Biochemist: The target is the nitrile hydratase alpha/thiocyanate hydrolase gamma domain-containing protein from Paenibacillus oryzae: MASQQELQTQIIEKAWADEDFKKKLIANPIAALKEAFGLDIPANINVEVLEETADKYYLVLPQSPSASKNQVMGPRWL

The starting antibody Fv, numbered sequentially along its heavy (H:) and light (L:) chains, is: VH: EVQLQESGPSLVKPSQTLSLTCSVTGDSVSSMGWSWIRKFPGNKLEYMGYINPLGSTYYHPSLKSRISITRDTSKNQYYLQLNSVTTEDTATYYCARMDQKYWGQGTSVTVSS VL: DIVLTQSPATLSVTPGDSVSLSCRASQSVGTVLHWYQQKSHESPRLLIKYASESVSGIPSRFSGSGSGTDFTLSINSVETEDFGMYFCQQFESNPLTFGGGTKLEIK

Folding the sequences together gives this model.
Amino acid sequence: MASQQELQTQIIEKAWADEDFKKKLIANPIAALKEAFGLDIPANINVEVLEETADKYYLVLPQSPSASKNQVMGPRWL
Amino acid sequence: EVQLQESGPSLVKPSQTLSLTCSVTGDSVSSMGWSWIRKFPGNKLEYMGYINPLGSTYYHPSLKSRISITRDTSKNQYYLQLNSVTTEDTATYYCARMDQKYWGQGTSVTVSS
Amino acid sequence: DIVLTQSPATLSVTPGDSVSLSCRASQSVGTVLHWYQQKSHESPRLLIKYASESVSGIPSRFSGSGSGTDFTLSINSVETEDFGMYFCQQFESNPLTFGGGTKLEIK
């Protein structure tokens, strides 16, 4: 569990440091994550990568508990 | 600069276990995906498997019953173990970062009596 | 398993010729296909990623094209250091697979 949070940070830091990886991560996140980190995301999961700017931010609303049958909050794509 | 170096025996007897080490410098084995790939006589390449930062592994189906990929983050190394080898496992073995930008130089392993 | 079939198996040319190497996949891999060069006694070197994307440090005479099942690596004006093995590799689905290779040799 702690290693999943650390991995998410590592993905973000790599995107900040490596422009080619960032471009691929935005364009094809599944392929980029597998290529760099060996992450096998299930075929039924879609991942979208969004880049914030100085004047655009994202409030992410997780799936509600009633729609997810008692699902708890957390990164689901890892 | 990222560097990888394979080490291990050059000769292994049939039915024994082949054990190889990849020593990594300039990068962390806990921060990327890492793979083992081998080249048979006749220039055929096989992607054997990989380990990810969470410690999860993927193995080629033809090897799954006898392959293990592990790591030691304190030594910054990852390992290949291949059990019950036969002469068909004679190959040059490469470790590589999974994005394929960095490869070890390869180590030649012969399986022979 | 996705089988990659490379042709021709051997290609004999003189320096200065331009050549094309073929890789054909048994099912679609989209554009998630990479090309590698391997010279004698060396490790493979990534030449082209994602069918057509350039790789830093690779001479511009190398280019790639294709999508789906049919892919081509082109070498404009082959140089003597280009002789060796060329492999395609799909990264779309496990198991990850390589083609059988094309040997580029001096005529």
């Amino acid at each position: 569990m702690a290693s999943q949070q650390e991995l998410q940070t590592q993905i973000i830091e790599k995107a900040w440091a490596d422009e080619d990886f960032k471009k691929k991560l935005i364009a094809n996140p599944i392929a980029a994550l597998k290529e760099a980190f060996g992450l096998d995301i299930p075929a039924n999961i879609n991942v979208e990568v969004l880049e914030e700017t100085a004047d655009k931010y994202y409030l992410v609303l997780p799936q509600s508990p009633s729609a997810s049958k008692n699902q708890v909050m957390g990164p689901r794509w890892l | 600069e990222v560097q990888l170096q394979e080490s291990g025996p050059s000769l292994v007897k049939p039915s024994q276990t082949l054990s190889l080490t990849c020593s990594v410098t300039g990068d962390s084995v806990s921060s990327m995906g890492w793979s083992w790939i081998r080249k048979f006589p006749g220039n055929k390449l096989e992607y054997m498997g990989y380990i990810n930062p969470l410690g999860s592994t993927y193995y080629h189906p033809s090897l799954k019953s006898r392959i293990s990929i592990t790591r030691d983050t304190s030594k910054n190394q990852y390992y290949l173990q291949l059990n019950s080898v036969t002469t068909e496992d004679t190959a040059t073995y490469y470790c590589a970062r999974m994005d394929q930008k960095y490869w070890g130089q390869g180590t030649s392993v012969t399986v022979s009596s | 398993d996705i089988v990659l079939t490379q042709s021709p198996a051997t290609l004999s040319v003189t320096p200065g010729d331009s050549v094309s190497l073929s890789c054909r996949a048994s099912q679609s891999v989209g554009t998630v296909l990479h090309w590698y060069q391997q010279k004698s006694h060396e490790s493979p070197r990534l030449l082209i990623k994602y069918a057509s994307e350039s790789v830093s440090g690779i001479p511009s005479r190398f280019s790639g094209s294709g999508s789906g099942t049919d892919f081509t690596l082109s070498i404009n004006s082959v140089e003597t250091e280009d002789f060796g093995m060329y492999f395609c590799q799909q990264f779309e689905s496990n198991p990850l697979t390589f083609g059988g290779g094309t040997k580029l040799e001096i005529k």

Structural biologist: Every structure and binding outcome here is computed, not measured.

Biochemist: Is H:S30L + L:Y50R + L:F91Q bad news for binding? H:S30 grazes the target's Q10, L:Y50 lies against K24, A31 and E35, hydrogen-bonding to E35, and L:F91 covers K34 and E35.

Structural biologist: Yes, predicted binding suffers badly, and no reliable pose emerges. Losing two aromatic rings may leave those long target side chains, unprefixed like all target residues here, without a surface to rest on.

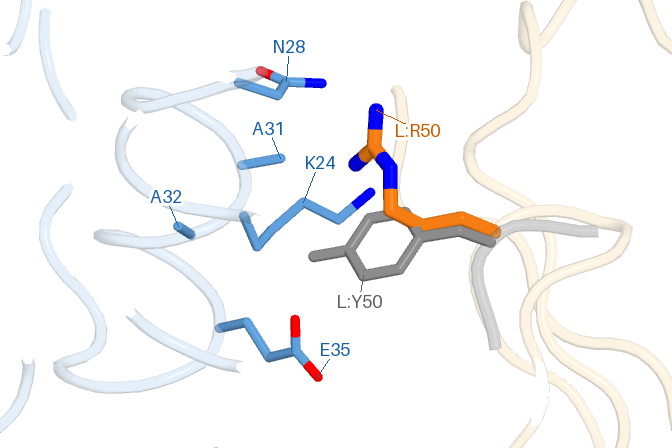
L:Y50R overlaid on the earlier pose near K24, A31 and E35, with the old side chain gray, the new orange and target residues blue. The close-ups each come from a single predicted structure, whose polar contacts are dashed; the text counts only contacts that most of the models share.

Biochemist: Would H:G33D + H:D99G be a gain or a loss? H:G33 makes a backbone hydrogen bond with A36, and H:D99 makes one with E35 while leaning on it.

Structural biologist: A large predicted loss, with the pose uncertain. Aspartate may crowd the close backbone approach, and glycine may loosen CDR-H3.

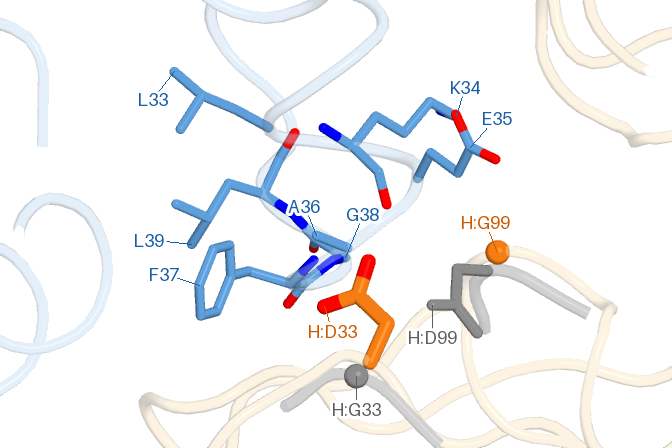
H:G33D + H:D99G overlaid on the earlier pose near E35 and A36.

Biochemist: H:M98 rests against K34, E35 and G38. Would H:M98D + L:Y50I outcompete the starting design?

Structural biologist: No, it is expected to lose by far, and cannot be placed reliably. Plausibly, an acid beside E35 is unwelcome, and isoleucine cannot supply the tyrosine's hydrogen bond.

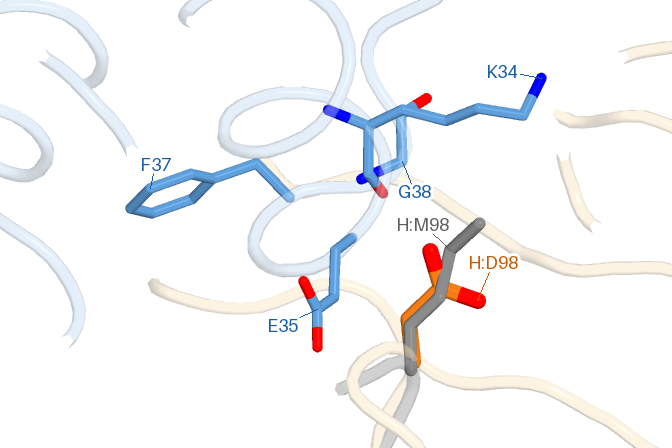
H:M98D overlaid on the earlier pose near K34, E35 and G38.

Biochemist: In CDR-H1, H:S31 brushes Q10 and F37, while H:M32 meets K14 and A36. Tell me whether H:S31L + H:M32Y binds better or worse.

Structural biologist: Better, by prediction, so it becomes the best design so far. H:L31 rests on Q10, and H:Y32 on K14 and F37. Covering more of these helices probably helps, though either mutation could be responsible.

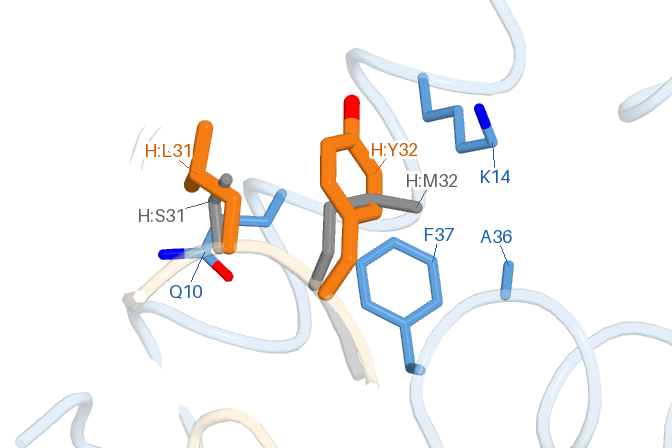
H:M32Y + H:S31L beside Q10, K14, A36 and F37.

Biochemist: How does H:L54E + L:Y50H look? H:L54, in CDR-H2, touches Q4 and L7, and L:Y50 still bonds to E35.

Structural biologist: Poor: computed binding deteriorates sharply, leaving no trustworthy pose. Charge beside the greasy L7 may be costly, and histidine has less reach than tyrosine.

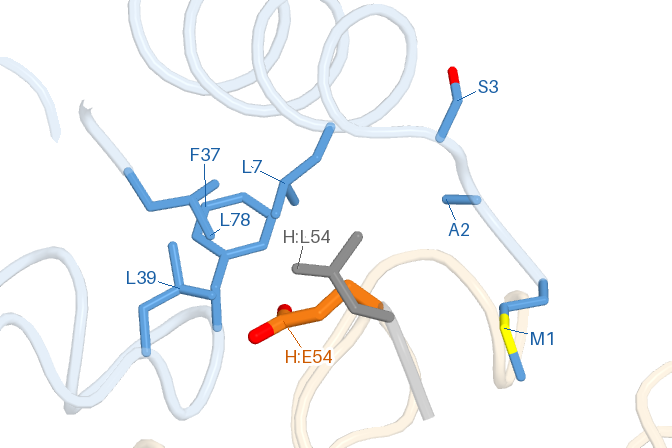
H:L54E overlaid on the earlier pose near L7, F37 and L39.

Biochemist: Is H:L54N + H:Q100F bad news? That changes the same leucine and a glutamine that only skims E35.

Structural biologist: Yes, predicted binding falls steeply, and the pose is unresolved. A polar residue may again suit L7 poorly, but the added ring could also be responsible.

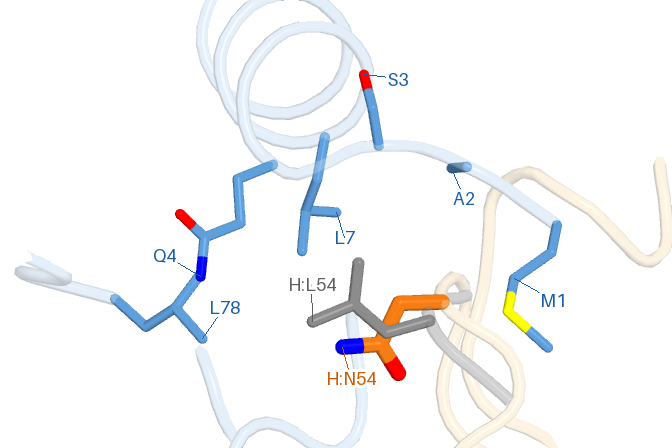
H:L54N overlaid on the earlier pose near Q4 and L7.

Biochemist: Gain or loss for H:Y32M + H:L54M? The tyrosine covers K14 and F37, the leucine Q4 and L7.

Structural biologist: A predicted loss. H:M54 keeps both partners, while H:M32 keeps only F37, so uncovering K14 may be the cost.

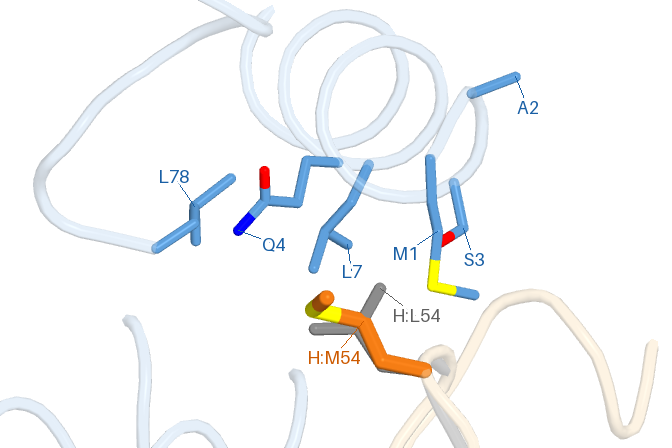
H:L54M beside Q4 and L7.

Biochemist: Would H:Y32W + H:Y50R + L:Y50V outcompete the best design so far? Besides two tyrosines we've met, it replaces H:Y50, which lies on G38 and D40 and hydrogen-bonds to D40.

Structural biologist: No, it is expected to lose heavily, with no dependable pose. Arginine could in principle pair with D40, but three fitted rings change together, so the cause is unclear.

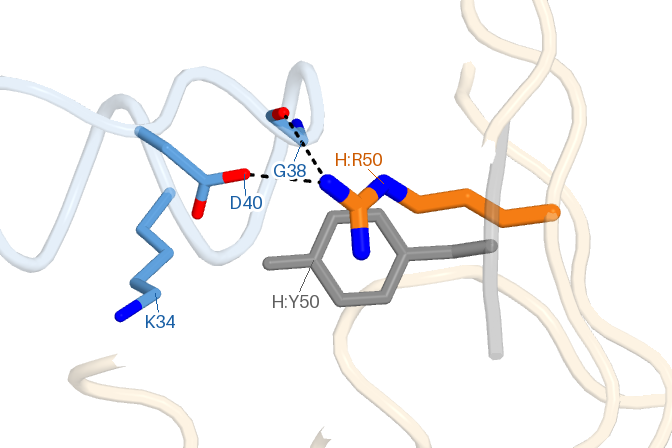
H:Y50R beside K34, G38 and D40.

Biochemist: H:G33 and H:D99 retain their backbone bonds to A36 and E35. H:P53 sits on L7 and F37, with a backbone bond to A2. Does H:G33A + H:P53I + H:D99Y bind better or worse?

Structural biologist: Better in the prediction, and we carry all three forward. H:A33 keeps its bond and adds contact with F37. H:I53 covers L7 and F37 and bonds to F37's backbone, perhaps using the amide hydrogen that proline lacks. H:Y99 keeps the E35 bond, spreads across K14, F21, E35 and A36, and hydrogen-bonds to D18. Nearby, H:Y32 bonds to K14, and H:Q100 and H:K101 engage E35. Filling the space by F21 while removing an acid near E35 probably helps.

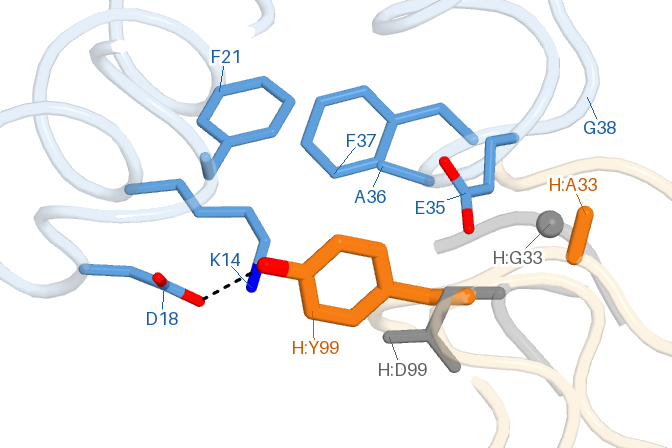
H:D99Y + H:G33A among K14, D18, F21, E35, A36 and F37.

Biochemist: How does H:L31V + H:Y99D + L:V55I look? H:L31 now only grazes Q10, A36 and F37, H:Y99 has all those partners, and L:V55 has no steady ones.

Structural biologist: Poor, with weaker predicted binding. H:D99 holds only E35, while the other two positions still contribute little contact. That points toward the missing ring.

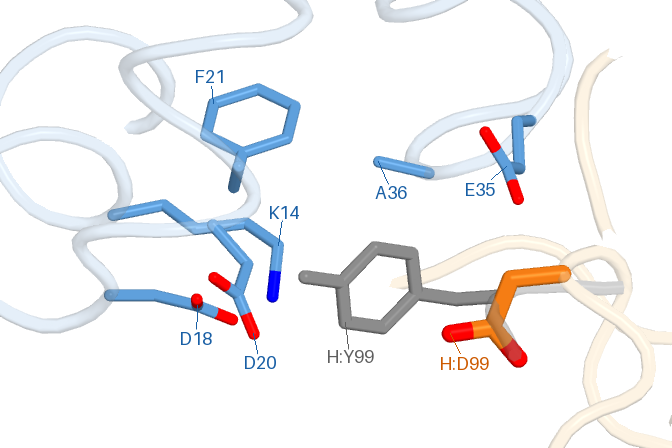
H:Y99D beside K14, D18, F21 and E35.

Biochemist: Is H:Y99D + L:V32L + L:N94S bad news? Alongside that tyrosine, L:V32 touches A31 and L:N94 hydrogen-bonds to K34.

Structural biologist: Yes, computed binding suffers greatly. H:D99 again holds only E35, and L:L32 still touches A31. The shorter L:S94 merely brushes K34 and D40, and H:Y50 also loses its K34 bond. Releasing that lysine may deepen the loss.

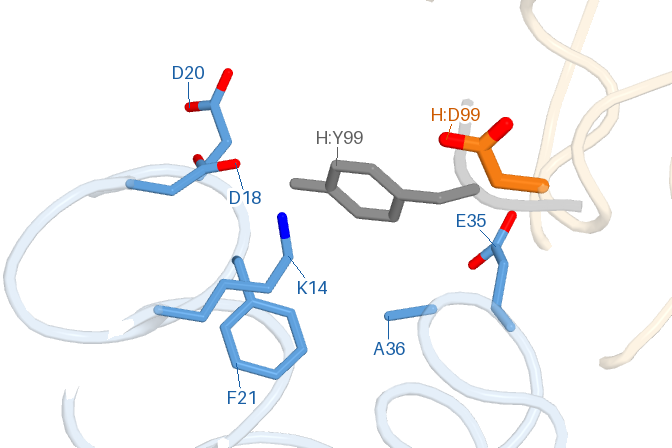
H:Y99D near D18, F21, E35 and A36.

Biochemist: Would H:Y32F + H:Y50R + H:Y99E be a gain or a loss? These tyrosines hydrogen-bond to K14, to K34 and D40, and to D18, respectively.

Structural biologist: A large predicted loss, despite salt bridges from H:R50 to D40 and H:E99 to K14. H:F32 touches K14 and F37 without a hydrogen bond. H:E99 loses F21 and sits near the like-charged D18, and K34 loses its bonds to both chains. Exposed charge pairs seem a poor substitute for rings that both pack and bond.

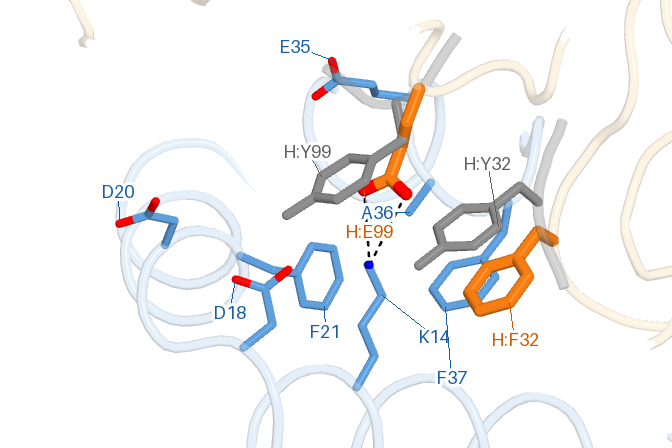
H:Y99E + H:Y32F among K14, D18, F21 and F37.

Biochemist: Would H:Y99L + L:F91V + L:N94F outcompete the best design so far? It changes the tyrosine by D18 and F21, plus two CDR-L3 residues that contact K34.

Structural biologist: No, it is expected to fall far behind, without a credible pose. Greasy side chains cannot replace the hydrogen bonds to D18 and K34, which may matter.

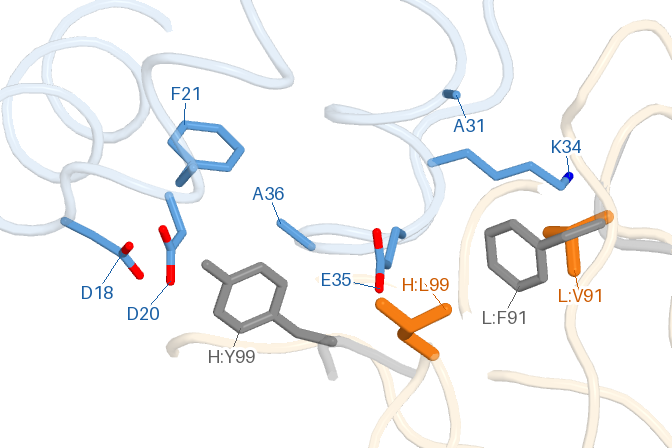
H:Y99L + L:F91V overlaid on the earlier pose near D18, F21, K34 and E35.

Biochemist: Better or worse with H:I53L + L:Y50I? H:I53 sits on L7 and F37, while L:Y50 covers K24 and A31 and bonds to E35.

Structural biologist: Much worse, as modelled, with the placement in doubt. Leucine is the milder swap, so I suspect the lost tyrosine, although branching at H:53 could matter too.

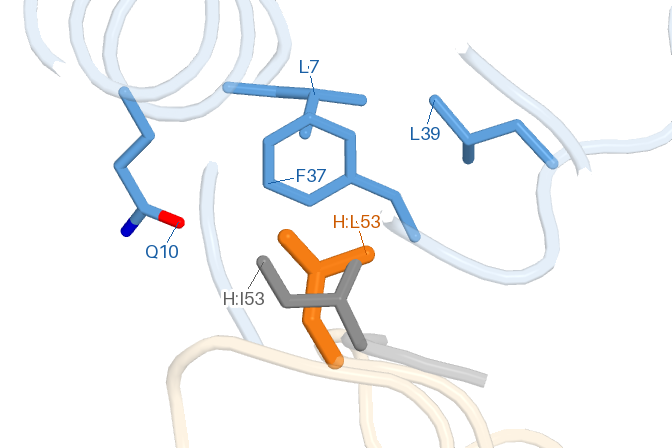
H:I53L beside L7, F37 and L39.

Biochemist: How does H:I53Q + H:L54F + L:L96P look? That isoleucine's neighbor H:L54 now touches L7 and L39, and L:L96 just reaches K34.

Structural biologist: Poor: predicted binding collapses, and no pose is convincing. Glutamine may mismatch the hydrophobic patch, phenylalanine may crowd it, or proline may distort CDR-L3.

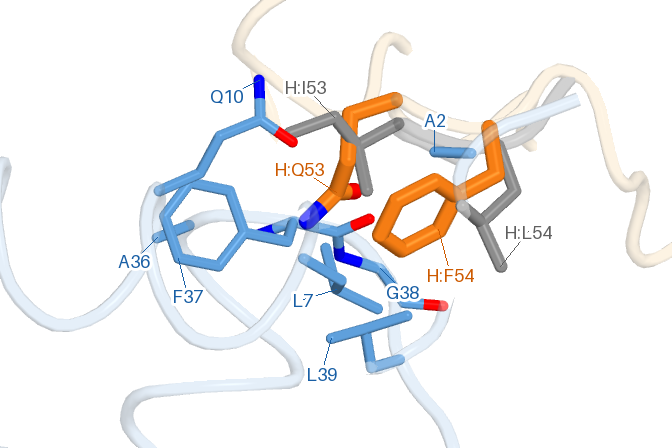
H:I53Q + H:L54F overlaid on the earlier pose near L7, F37 and L39.

Biochemist: Is H:L31S + H:Y32L + L:L96I bad news? H:L31 and L:L96 make only glancing contacts, while H:Y32 lies against K14 and bonds to it.

Structural biologist: No, good news: predicted binding rises, making this the best design so far. H:L32 touches K14, A36 and F37 together, L:I96 settles against K34, and H:S31 only brushes F37. H:Y99 also gains a bond to F21's backbone, though H:K101 loses its salt bridge to E35. A snugger fit plausibly outweighs the lost polar contacts, and leucine at H:31 appears dispensable.

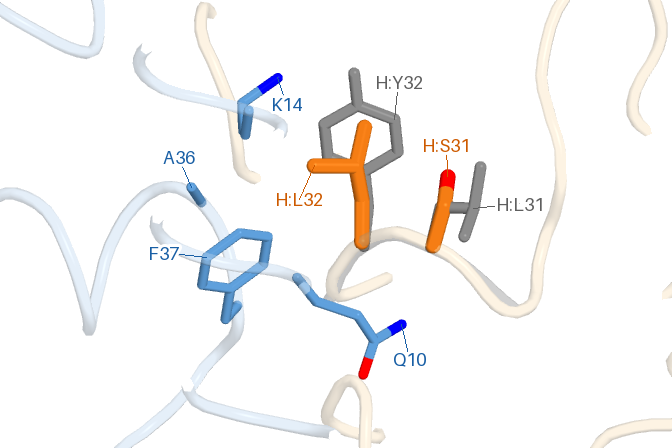
H:Y32L + H:L31S beside Q10, K14, A36 and F37.

Biochemist: Gain or loss for H:A33W + H:I53L + H:M98H? H:A33 bonds to A36 and touches F37, H:I53 covers L7, F37 and L39, and H:M98 now only skims K34 and E35.

Structural biologist: A large predicted loss, with no reliable pose. Tryptophan is probably too big where the backbones meet, though it doesn't come alone.

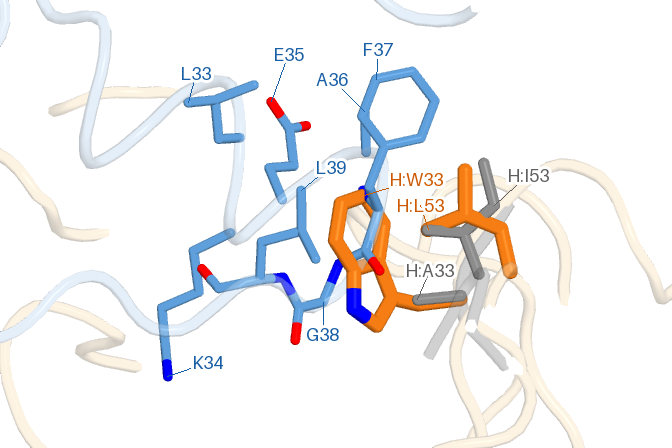
H:A33W + H:I53L overlaid on the earlier pose near A36, F37 and L39.

Biochemist: Would H:A33K + H:I53K + L:N94Y outcompete the best design so far? The first two residues share F37, and L:N94 now bonds to both K34 and D40.

Structural biologist: No, it is expected to lose by a wide margin, and its pose is uncertain. Two charges would face a greasy patch, and tyrosine may not fit the asparagine's bridging position.

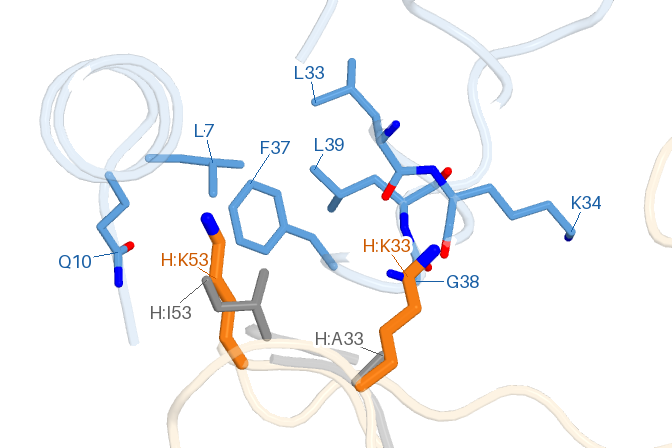
H:I53K + H:A33K overlaid on the earlier pose near L7, F37 and L39.

Biochemist: Which design comes out on top?

Structural biologist: The one carrying H:M32L + H:G33A + H:P53I + H:D99Y + L:L96I relative to the start. It is predicted to bind far better, with a confidently modelled interface: VH: EVQLQESGPSLVKPSQTLSLTCSVTGDSVSSLAWSWIRKFPGNKLEYMGYINILGSTYYHPSLKSRISITRDTSKNQYYLQLNSVTTEDTATYYCARMYQKYWGQGTSVTVSS VL: DIVLTQSPATLSVTPGDSVSLSCRASQSVGTVLHWYQQKSHESPRLLIKYASESVSGIPSRFSGSGSGTDFTLSINSVETEDFGMYFCQQFESNPITFGGGTKLEIK

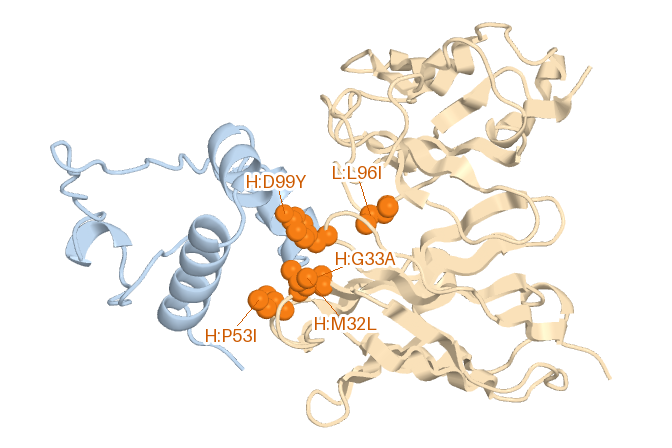
The final complex, with the target pale blue, the binder pale orange and side chains that differ from the start as orange spheres.

Biochemist: So what does this target want from a binder?

Structural biologist: The predictions favor hydrophobic cover for L7, A36, F37 and L39: leucine at H:32, a small alanine at H:33, isoleucine at H:53 and leucine at H:54, with backbone bonds to A36 and F37. At H:99 they favor tyrosine, whose ring lies against K14 and F21 while its hydroxyl reaches D18.

They also favor keeping H:Y50 and L:N94 bonded to K34 and D40, L:F91 and L:I96 against K34, and L:Y50 across K24, A31 and E35. At the edge, L:K49 pairs with D20 and L:E53 with K24, though neither is varied.

They disfavor bulk or charge at H:33, polar residues at H:53 and H:54, acids at H:99, and replacing either Y50. Every mutant combines mutations, so these preferences are inferred from patterns, with no single position tested alone.